Designing a minibinder against a Halanaerobium amidohydrolase

How does a small protein grip a surface of charged side chains, exposed backbone and scattered aromatic rings? Polar groups already have water for company, so any that a binder buries need a suitable partner in return. That is the problem posed by our site on N-formylglutamate amidohydrolase from Halanaerobium.

Target sequence: MKKEHITLQDVRNKKLDNKAIKIEKNLFKKSDKKINPKKENPFWTAKGDIPILISAPHAVRHCRYGRVKQSDYLTGSIVYLLNELTGCHGISLTKNYGGDPNIDSTCIYKRKIKDICSNNDIKVFLDIHGAAGSKTWDIDFGTNSNINLLGNIKILNILESSFKDFNINKISHDYFAASLKTNVSYFVANELGIPAIQVEINRKYRSPKINPENFNFLLSSISKGIIEFIK

Starting minibinder, 82 residues: MTPEEREVYNKAKEAARKFLEEIAGKGVDTSGMSEEEKRDYEDPENLPYSPSLIILADLIFIDELMDDEEKLEKLKQAKKLL

Backbone model:
Amino acid sequence: MKKEHITLQDVRNKKLDNKAIKIEKNLFKKSDKKINPKKENPFWTAKGDIPILISAPHAVRHCRYGRVKQSDYLTGSIVYLLNELTGCHGISLTKNYGGDPNIDSTCIYKRKIKDICSNNDIKVFLDIHGAAGSKTWDIDFGTNSNINLLGNIKILNILESSFKDFNINKISHDYFAASLKTNVSYFVANELGIPAIQVEINRKYRSPKINPENFNFLLSSISKGIIEFIK
Amino acid sequence: MTPEEREVYNKAKEAARKFLEEIAGKGVDTSGMSEEEKRDYEDPENLPYSPSLIILADLIFIDELMDDEEKLEKLKQAKKLL
Repeated sequence: MKKEHITLQDVRNKKLDNKAIKIEKNLFKKSDKKINPKKENPFWTAKGDIPILISAPHAVRHCRYGRVKQSDYLTGSIVYLLNELTGCHGISLTKNYGGDPNIDSTCIYKRKIKDICSNNDIKVFLDIHGAAGSKTWDIDFGTNSNINLLGNIKILNILESSFKDFNINKISHDYFAASLKTNVSYFVANELGIPAIQVEINRKYRSPKINPENFNFLLSSISKGIIEFIK
Repeated sequence: MTPEEREVYNKAKEAARKFLEEIAGKGVDTSGMSEEEKRDYEDPENLPYSPSLIILADLIFIDELMDDEEKLEKLKQAKKLL
């Protein structure tokens, strides 16, 4: 009741397409070198004022099975902007610490999430990821056959409806199921007891120079969903 | 960027995309992986790039972050690999 989501026109007026490019360049693509996390802070975190934590574990180049992988383009910038637009808590990696939070059984990223959830009232967790533009779907929700929702099916229905309100209609479920025991969303649901959704976003919504209006729809829809979670 | 330079850049970007697609999955042994894990490797950006291939990947995945001068410099680097 005390928070309203920002309108699509307000999103357009903020020129978030330009801002996202600056954020991505300055926070998530400044260096590709692997760092020692005992010497350099690998995180961006932001405290919010609503009980929602939004995460981008693949915002930077990272290492899986000893090999470097590319980032999920713009996912860190999306989490940054969602914190500004909604007041949600945010976390992402800003540096390659040499691991992959989705694969490593214990990792500094999952420990940081646990600390945030222990020190703040977090009732819903969203993990933001990117998928190639060649996918036949717009958005995939990974919930481990809804087990990761912990009975709170409402948050999934709200988020799906919010995407559809902004003409993001091709919704897939469990194409990337978040069912691996090392998966970040699985960890948050099954170790921390917080309903979790992995959100995989088609690249066509993450190319703001090519299609700024798709990017505006994306931000508007997730922002609406986040605000609807707390009503 | 001149029209001639942009045409060269676009052709190099297309060649890089085709090259990466041709090697997609070849460097990854997916035997024993679940269908969910195999799906990660459908996306070219999830392939385990050698240091030499990172330049090509930048031309495909993040060129929106580059101005024209940066694109031309990255192109010069990529031509050494192609």

Every structure and binding verdict here comes from computation rather than experiment. Each step applies mutations to the parent sequence, meaning the best design so far. Mutations always belong to the binder.

Q: Should we worry that D58E+F61L might wreck binding?

A: Binding is predicted to worsen, so the parent sequence stays. In the binder's third helix, Asp58 forms a salt bridge with target Arg61 and a hydrogen bond with target Gln70; the longer Glu58 keeps only the bridge. Binder Leu61 preserves a backbone bond to target Arg203 and adds contact with target Gln70 and Tyr73. Farther away, binder Glu42 loses its partners. We cannot say which mutation is responsible.

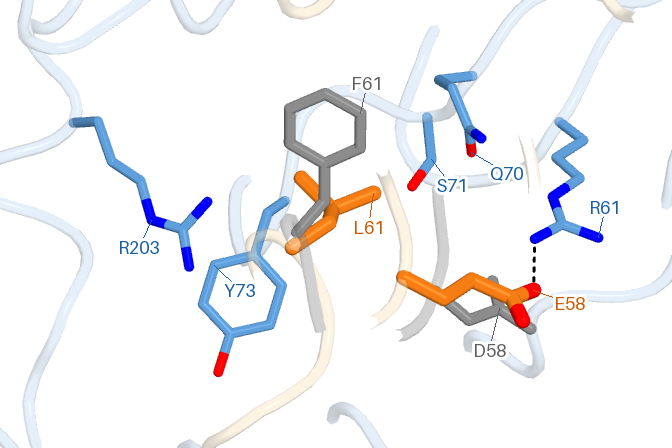
D58E+F61L, with old side chains in gray, new ones in orange, and target residues including Arg61, Gln70 and Tyr73 in blue. Each close-up shows one of several predicted models, with close polar atoms joined by dashes; some don't hold up in repeat predictions, and the text doesn't count them.

Q: Is the R39Y+E64F variant going to bind the target worse?

A: Yes, far worse, by prediction. Tyr39, in the binder's second helix, still lies against target Tyr175 and Phe176 but lacks the arginine's bond to the Tyr175 backbone. Binder Phe64 meets target Tyr73 and Leu74, giving up the glutamate's hydrogen bonds to Tyr73 and to the backbone of target Lys209 and Ile210. Ring contacts seem a poor exchange for these polar bonds.

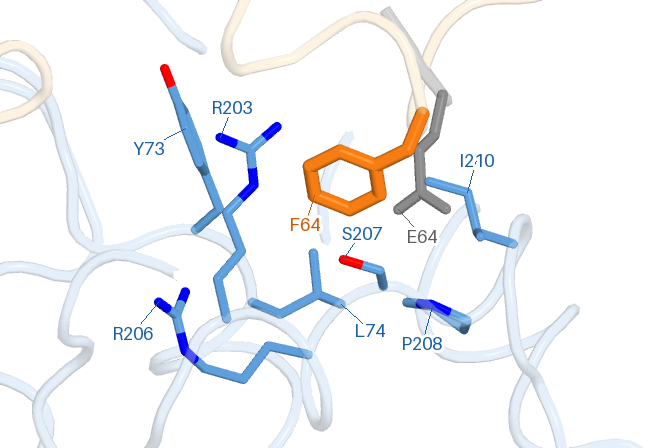
E64F beside target Tyr73, Leu74, Ser207 and Ile210.

Q: What is your verdict on D40E+N46K: tighter, looser, or the same?

A: Tighter, as modelled, and this becomes the parent sequence. In the binder's loop, Asn46 merely rests against target Lys69. Lys46 reaches target Asp72 and Glu200 to form salt bridges, bonds to the target's Gly130 backbone, and lies along its Ala131 and Phe176. Binder Glu40 keeps the bridge to target Arg64, adds one to Lys69 and touches Phe176. Both longer side chains find opposite charges, so either or both may contribute.

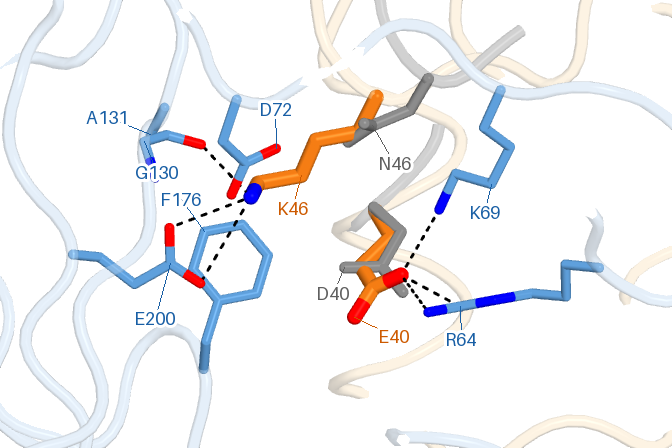
D40E+N46K among target Arg64, Lys69, Asp72, Phe176 and Glu200.

Q: Is there reason to fear that E21A+K46P will spoil binding?

A: Yes, binding is predicted to worsen greatly. Binder Glu21, in the first helix, only grazes target Ser134, so the proline is the likelier cause. With neither charge nor reach, Pro46 abandons target Asp72, Glu200 and Gly130 and just brushes target Val68 and Lys69. The whole binder shifts position.

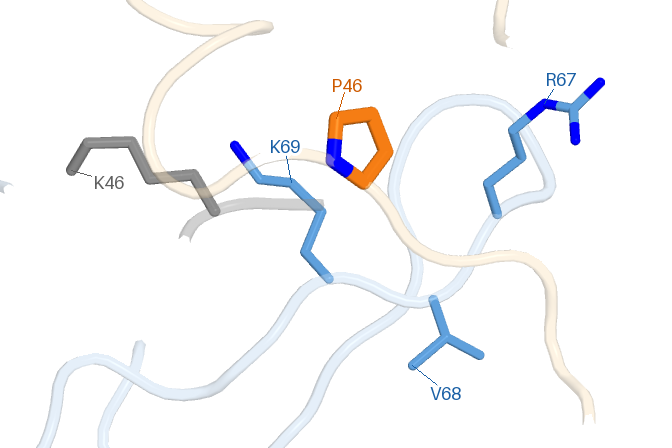
K46P near target Arg67, Val68 and Lys69, with the old binder laid onto the new pose.

Q: Will E40R+D58Q bind the target worse?

A: Yes, it is expected to be far worse. The variant cannot be placed reliably, so we have no new contacts to read. In the parent sequence, Glu40 pairs with target Arg64 and Lys69, and Asp58 with target Arg61. Reversing one charge and erasing the other plausibly spoils the match to this basic patch.

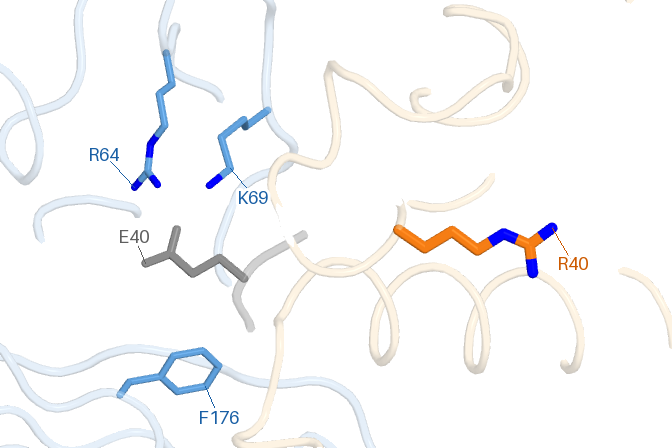
E40R laid onto the earlier design's pose, beside target Arg64, Lys69 and Phe176.

Q: Tighter, looser, or the same for Y49R+I54L?

A: About the same in the prediction, and neither is kept. Binder residue 49 loses contact with target Gln70 but retains its bond to target Val68, which runs backbone to backbone and needs no tyrosine. Binder Leu54 settles against target Arg61 and Val68, where isoleucine hardly engages. The changes may be minor, or may cancel.

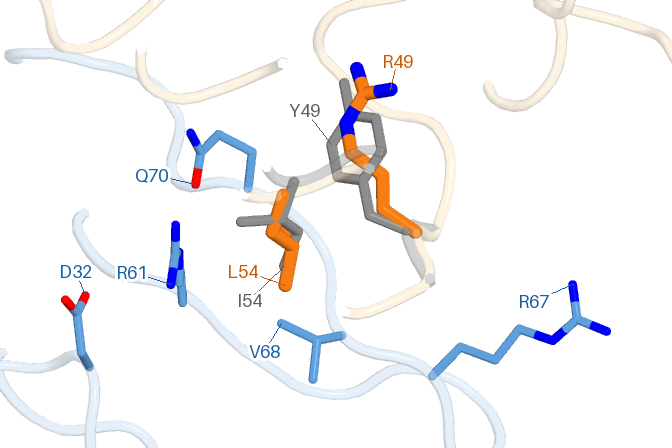
Y49R+I54L with target Arg61, Val68 and Gln70.

Q: Should E37P+S50H make us anxious about binding?

A: No, it seems to leave predicted binding alone, and the parent sequence stands. Binder Pro37 gives up a hydrogen bond to target Tyr65 and only skims target Leu180, while binder His50 loses the serine's faint contact with target Arg67. Neither original contact appears essential.

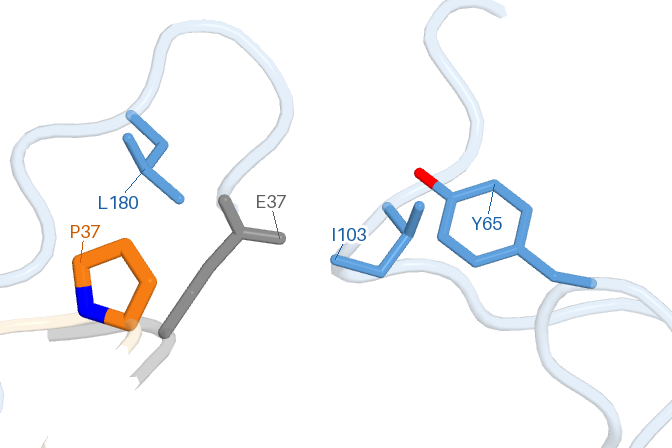
E37P near target Tyr65, Ile103 and Leu180.

Q: Is S34G+K46R going to bind worse?

A: Yes, worse, as computed. Binder Arg46 still reaches target Glu200, Gly130 and Phe176, but misses the lysine's contacts with Asp72 and Ala131. Binder Gly34 loses only a glancing touch on target Leu180. Perhaps arginine's broad, flat tip fits this acidic site less well than lysine's compact one, though a more flexible loop at the glycine could also matter.

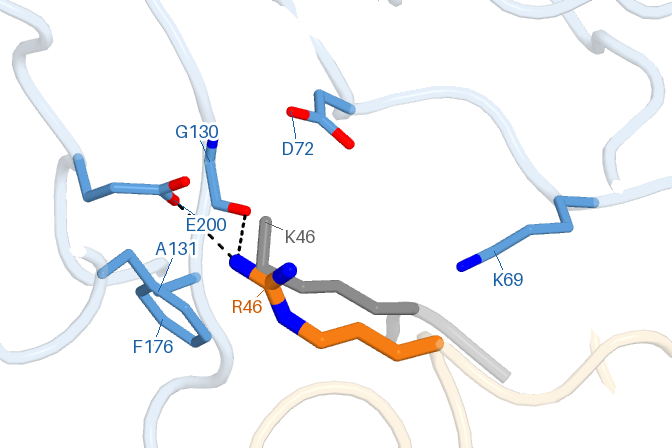
K46R among target Asp72, Gly130, Phe176 and Glu200.

Q: Your verdict on M33V+I62F: tighter, looser, or the same?

A: Much the same, by prediction, so we keep the parent sequence. Binder residue 33 has no lasting target contact in either form. Binder Phe62 trades contact with target Lys30 for target Lys29, Gln70 and Tyr73. The ring apparently finds room without bringing a clear benefit.

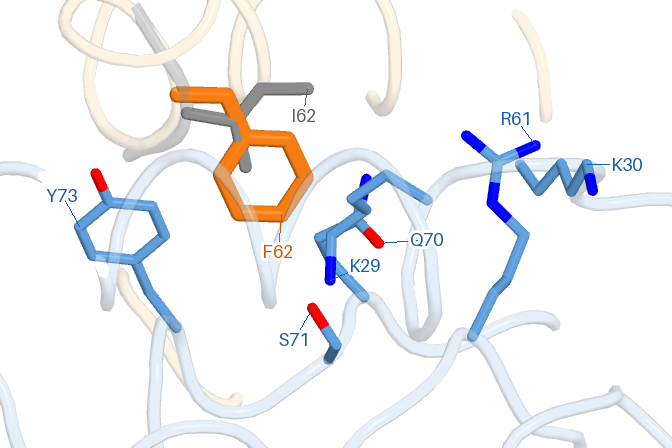
I62F beside target Lys29, Lys30, Gln70 and Tyr73.

Q: Should we worry that E37Q+I60V might damage binding?

A: No, it is predicted to enhance it, and both mutations join the parent sequence. Binder Gln37 exchanges the bond to target Tyr65 for contact with target Leu180, while binder residue 60 stays at the fringe of target Arg203. A neutral amide may sit more comfortably beside leucine, but contacts are also lost elsewhere, and the gain has no clear structural explanation.

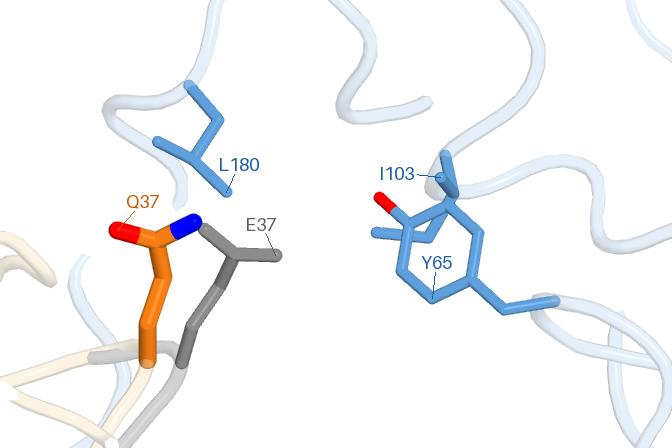
E37Q with target Tyr65, Ile103 and Leu180.

Q: Will the P44F+I62L variant bind worse?

A: Yes, far worse in the model. Binder Pro44 rests on target Ala132, whereas Phe44 finds no stable partner, and neighbouring Glu45 loses its bonds to target Ala132 and Arg206. Binder Leu62 keeps target Tyr73 but swaps Lys30 and Gln70 for Lys29. Since position 62 accepts phenylalanine, we may suspect that proline's shaping of the loop matters more, though this pair cannot prove it.

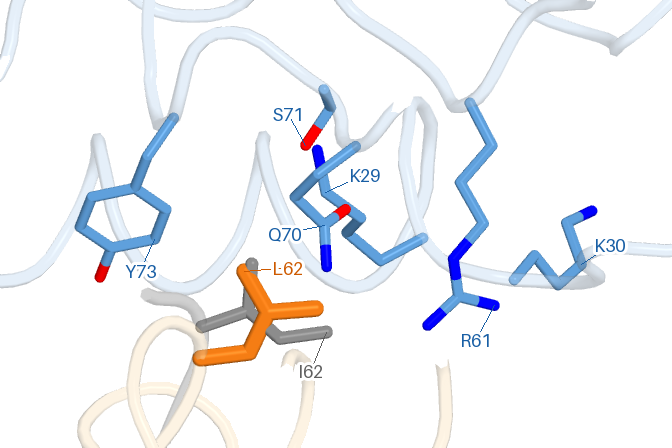
I62L near target Lys29, Lys30, Gln70 and Tyr73.

Q: How do you call E36Q+D43R: tighter, looser, or the same?

A: Much looser, as predicted. Binder Glu36 accepts hydrogen bonds from the backbone of target Ala178 and Ser179 and from the serine's side chain, a natural setting for a carboxylate. Gln36 bonds instead to the target backbone at Asp174, Tyr175 and Ala177. Binder Arg43 leaves target Ala132 and Lys135 for Gly130, Phe176 and Glu200, where it may compete with binder Lys46. New bonds need not repay the loss of old ones.

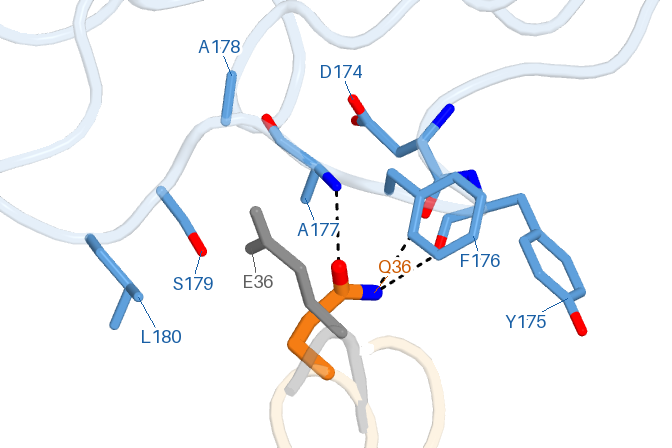
E36Q along the target loop from Asp174 to Leu180.

Q: Need we fear for binding with L47A+I54L?

A: No, binding is expected to improve, and this is our new parent sequence. Binder residue 47 only brushes target Val68 and Lys69, before and after. Binder Leu54 keeps Val68 and lets go of target Gln70. Elsewhere, binder Lys46 recovers a lapsed bridge to target Asp72, and binder Glu64 gains contact with target Ile21. I54L brings no predicted gain alongside Y49R, so the smaller Ala47 may help the loop settle, but neither mutation is tested alone.

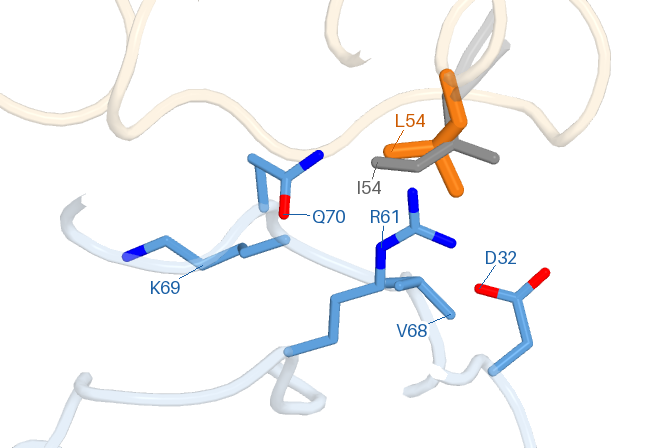
I54L beside target Arg61, Val68, Lys69 and Gln70.

Q: Is E45Y+A47R going to bind the target worse?

A: Yes, the prediction is worse. Binder Tyr45 spreads over target Tyr73, Ala131 and Ala132 and bonds to target Arg203, but forfeits the glutamate's salt bridge to target Arg206 and its bond to the Tyr73 backbone. Binder Arg47 brings a like charge close to target Arg67. Both make the loop more positive near target arginines, a plausible penalty.

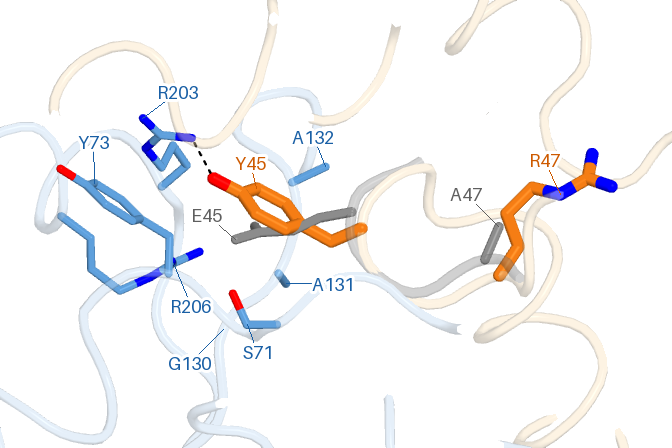
E45Y+A47R with target Tyr73, Ala132, Arg203 and Arg206.

Q: A verdict on E36R+Y41D, please: tighter, looser, or the same?

A: Looser, as computed. Binder Arg36 loses the glutamate's entire hold on the target loop from Phe176 to Ser179; arginine donates hydrogen bonds where an acceptor seems needed. Binder Asp41 turns a marginal position into a salt bridge with target Lys69, apparently without making up the difference.

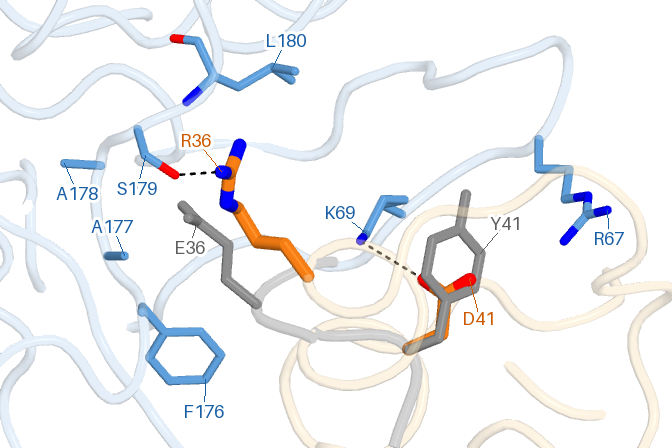
E36R+Y41D near target Lys69, Phe176, Ala178 and Ser179.

Q: Should we be concerned that L54F+E64V might hurt binding?

A: Yes, binding is predicted to weaken. Binder Phe54 extends from target Val68 to Arg61, Lys69 and Gln70, but binder Tyr49 loses its backbone bond to Val68. Binder Val64 still touches target Tyr73 and Lys209, yet cannot supply the glutamate's hydrogen bonds. As with Phe64, a nonpolar side chain seems ill suited here.

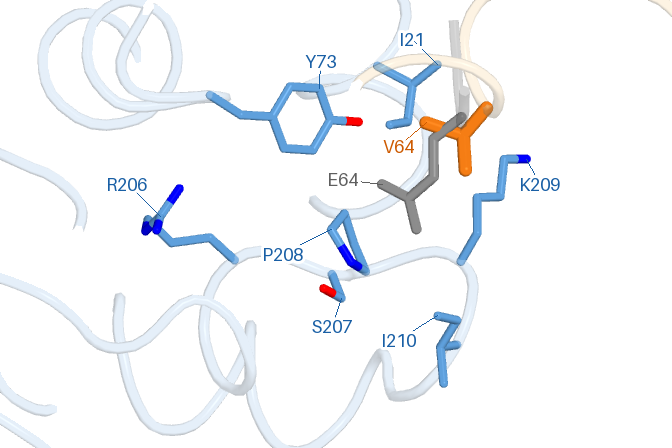
E64V among target Ile21, Tyr73, Lys209 and Ile210.

Q: Will R39K+P48A bind worse?

A: Yes, worse in the model. Binder Lys39 reproduces the arginine's contacts with target Tyr175 and Phe176, so these explain little. Binder Ala48 keeps target Arg67 but loses Lys69, and binder Glu21 and Glu36 each shed hydrogen bonding. Losing proline's stiffness may contribute.

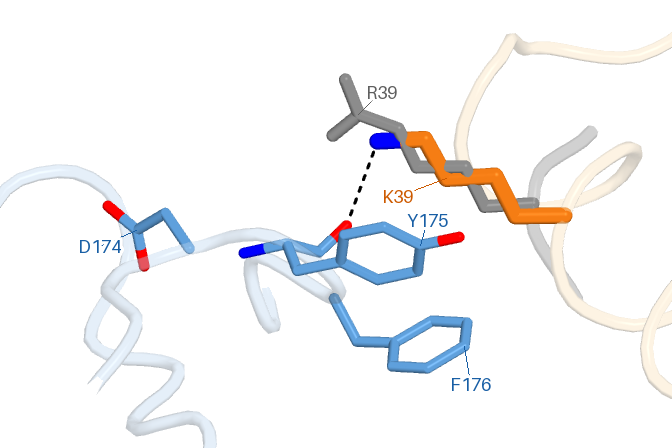
R39K beside target Asp174, Tyr175 and Phe176.

Q: What do you say to E36Y+P48N: tighter, looser, or the same?

A: Looser, by prediction. Binder Tyr36 retains only contact with target Ala177, dropping the bonds to Ala178 and Ser179. Binder Asn48 keeps the proline's neighbours and adds a bond to the target's Arg64 backbone, while binder Tyr49 loses its backbone pairing with target Val68. The missing carboxylate is a likely cause, though the missing proline may share the blame.

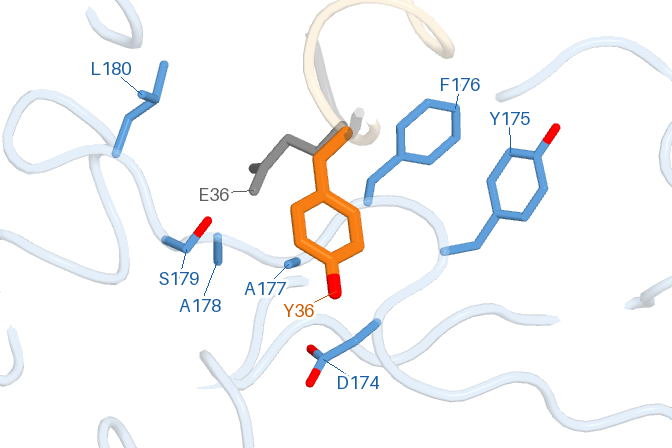
E36Y with target Phe176, Ala177, Ala178 and Ser179.

The best design is the parent sequence left by the L47A+I54L step. It carries E37Q+D40E+N46K+L47A+I54L+I60V, has a confidently modelled interface, and is predicted to bind far better than the start.

Final sequence: MTPEEREVYNKAKEAARKFLEEIAGKGVDTSGMSEEQKREYEDPEKAPYSPSLLILADLVFIDELMDDEEKLEKLKQAKKLL

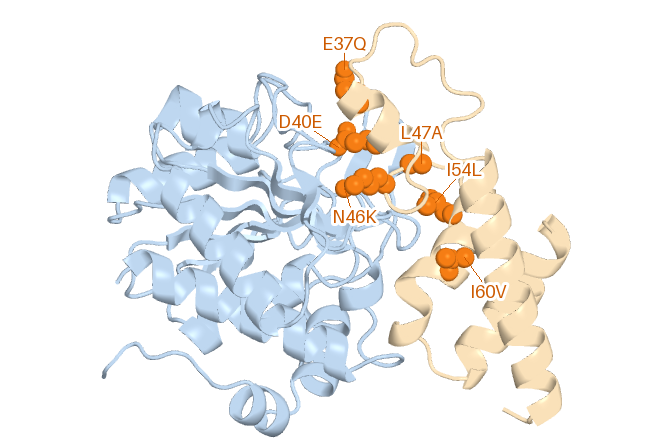
The final complex, with the target in pale blue, the binder in pale orange, and side chains that differ from the start as orange spheres.

So what does this target want? The predictions favor a lysine at binder position 46, reaching target Asp72 and Glu200, with acids to meet the surrounding positive charges: binder Glu40 for target Arg64, Asp43 for target Lys135, Glu45 for target Arg206, and Asp58 for target Arg61. They also favor binder Glu36 and Glu64 as hydrogen bond acceptors for the target loops around Ser179 and Lys209. Every variant replacing either fares worse.

In support, they favor keeping binder Arg39 against target Tyr175 and Phe176, the binder's Pro44 and Pro48, and its backbone pairing at position 49. The best design has a neutral residue at 37, a small one at 47 and hydrophobic ones at 54, 62 and 65. The predictions discourage adding positive charge near the target's basic residues and trading well-partnered carboxylates for nonpolar bulk. Because mutations come in pairs at every step, each preference is an inference, firmest where different steps agree.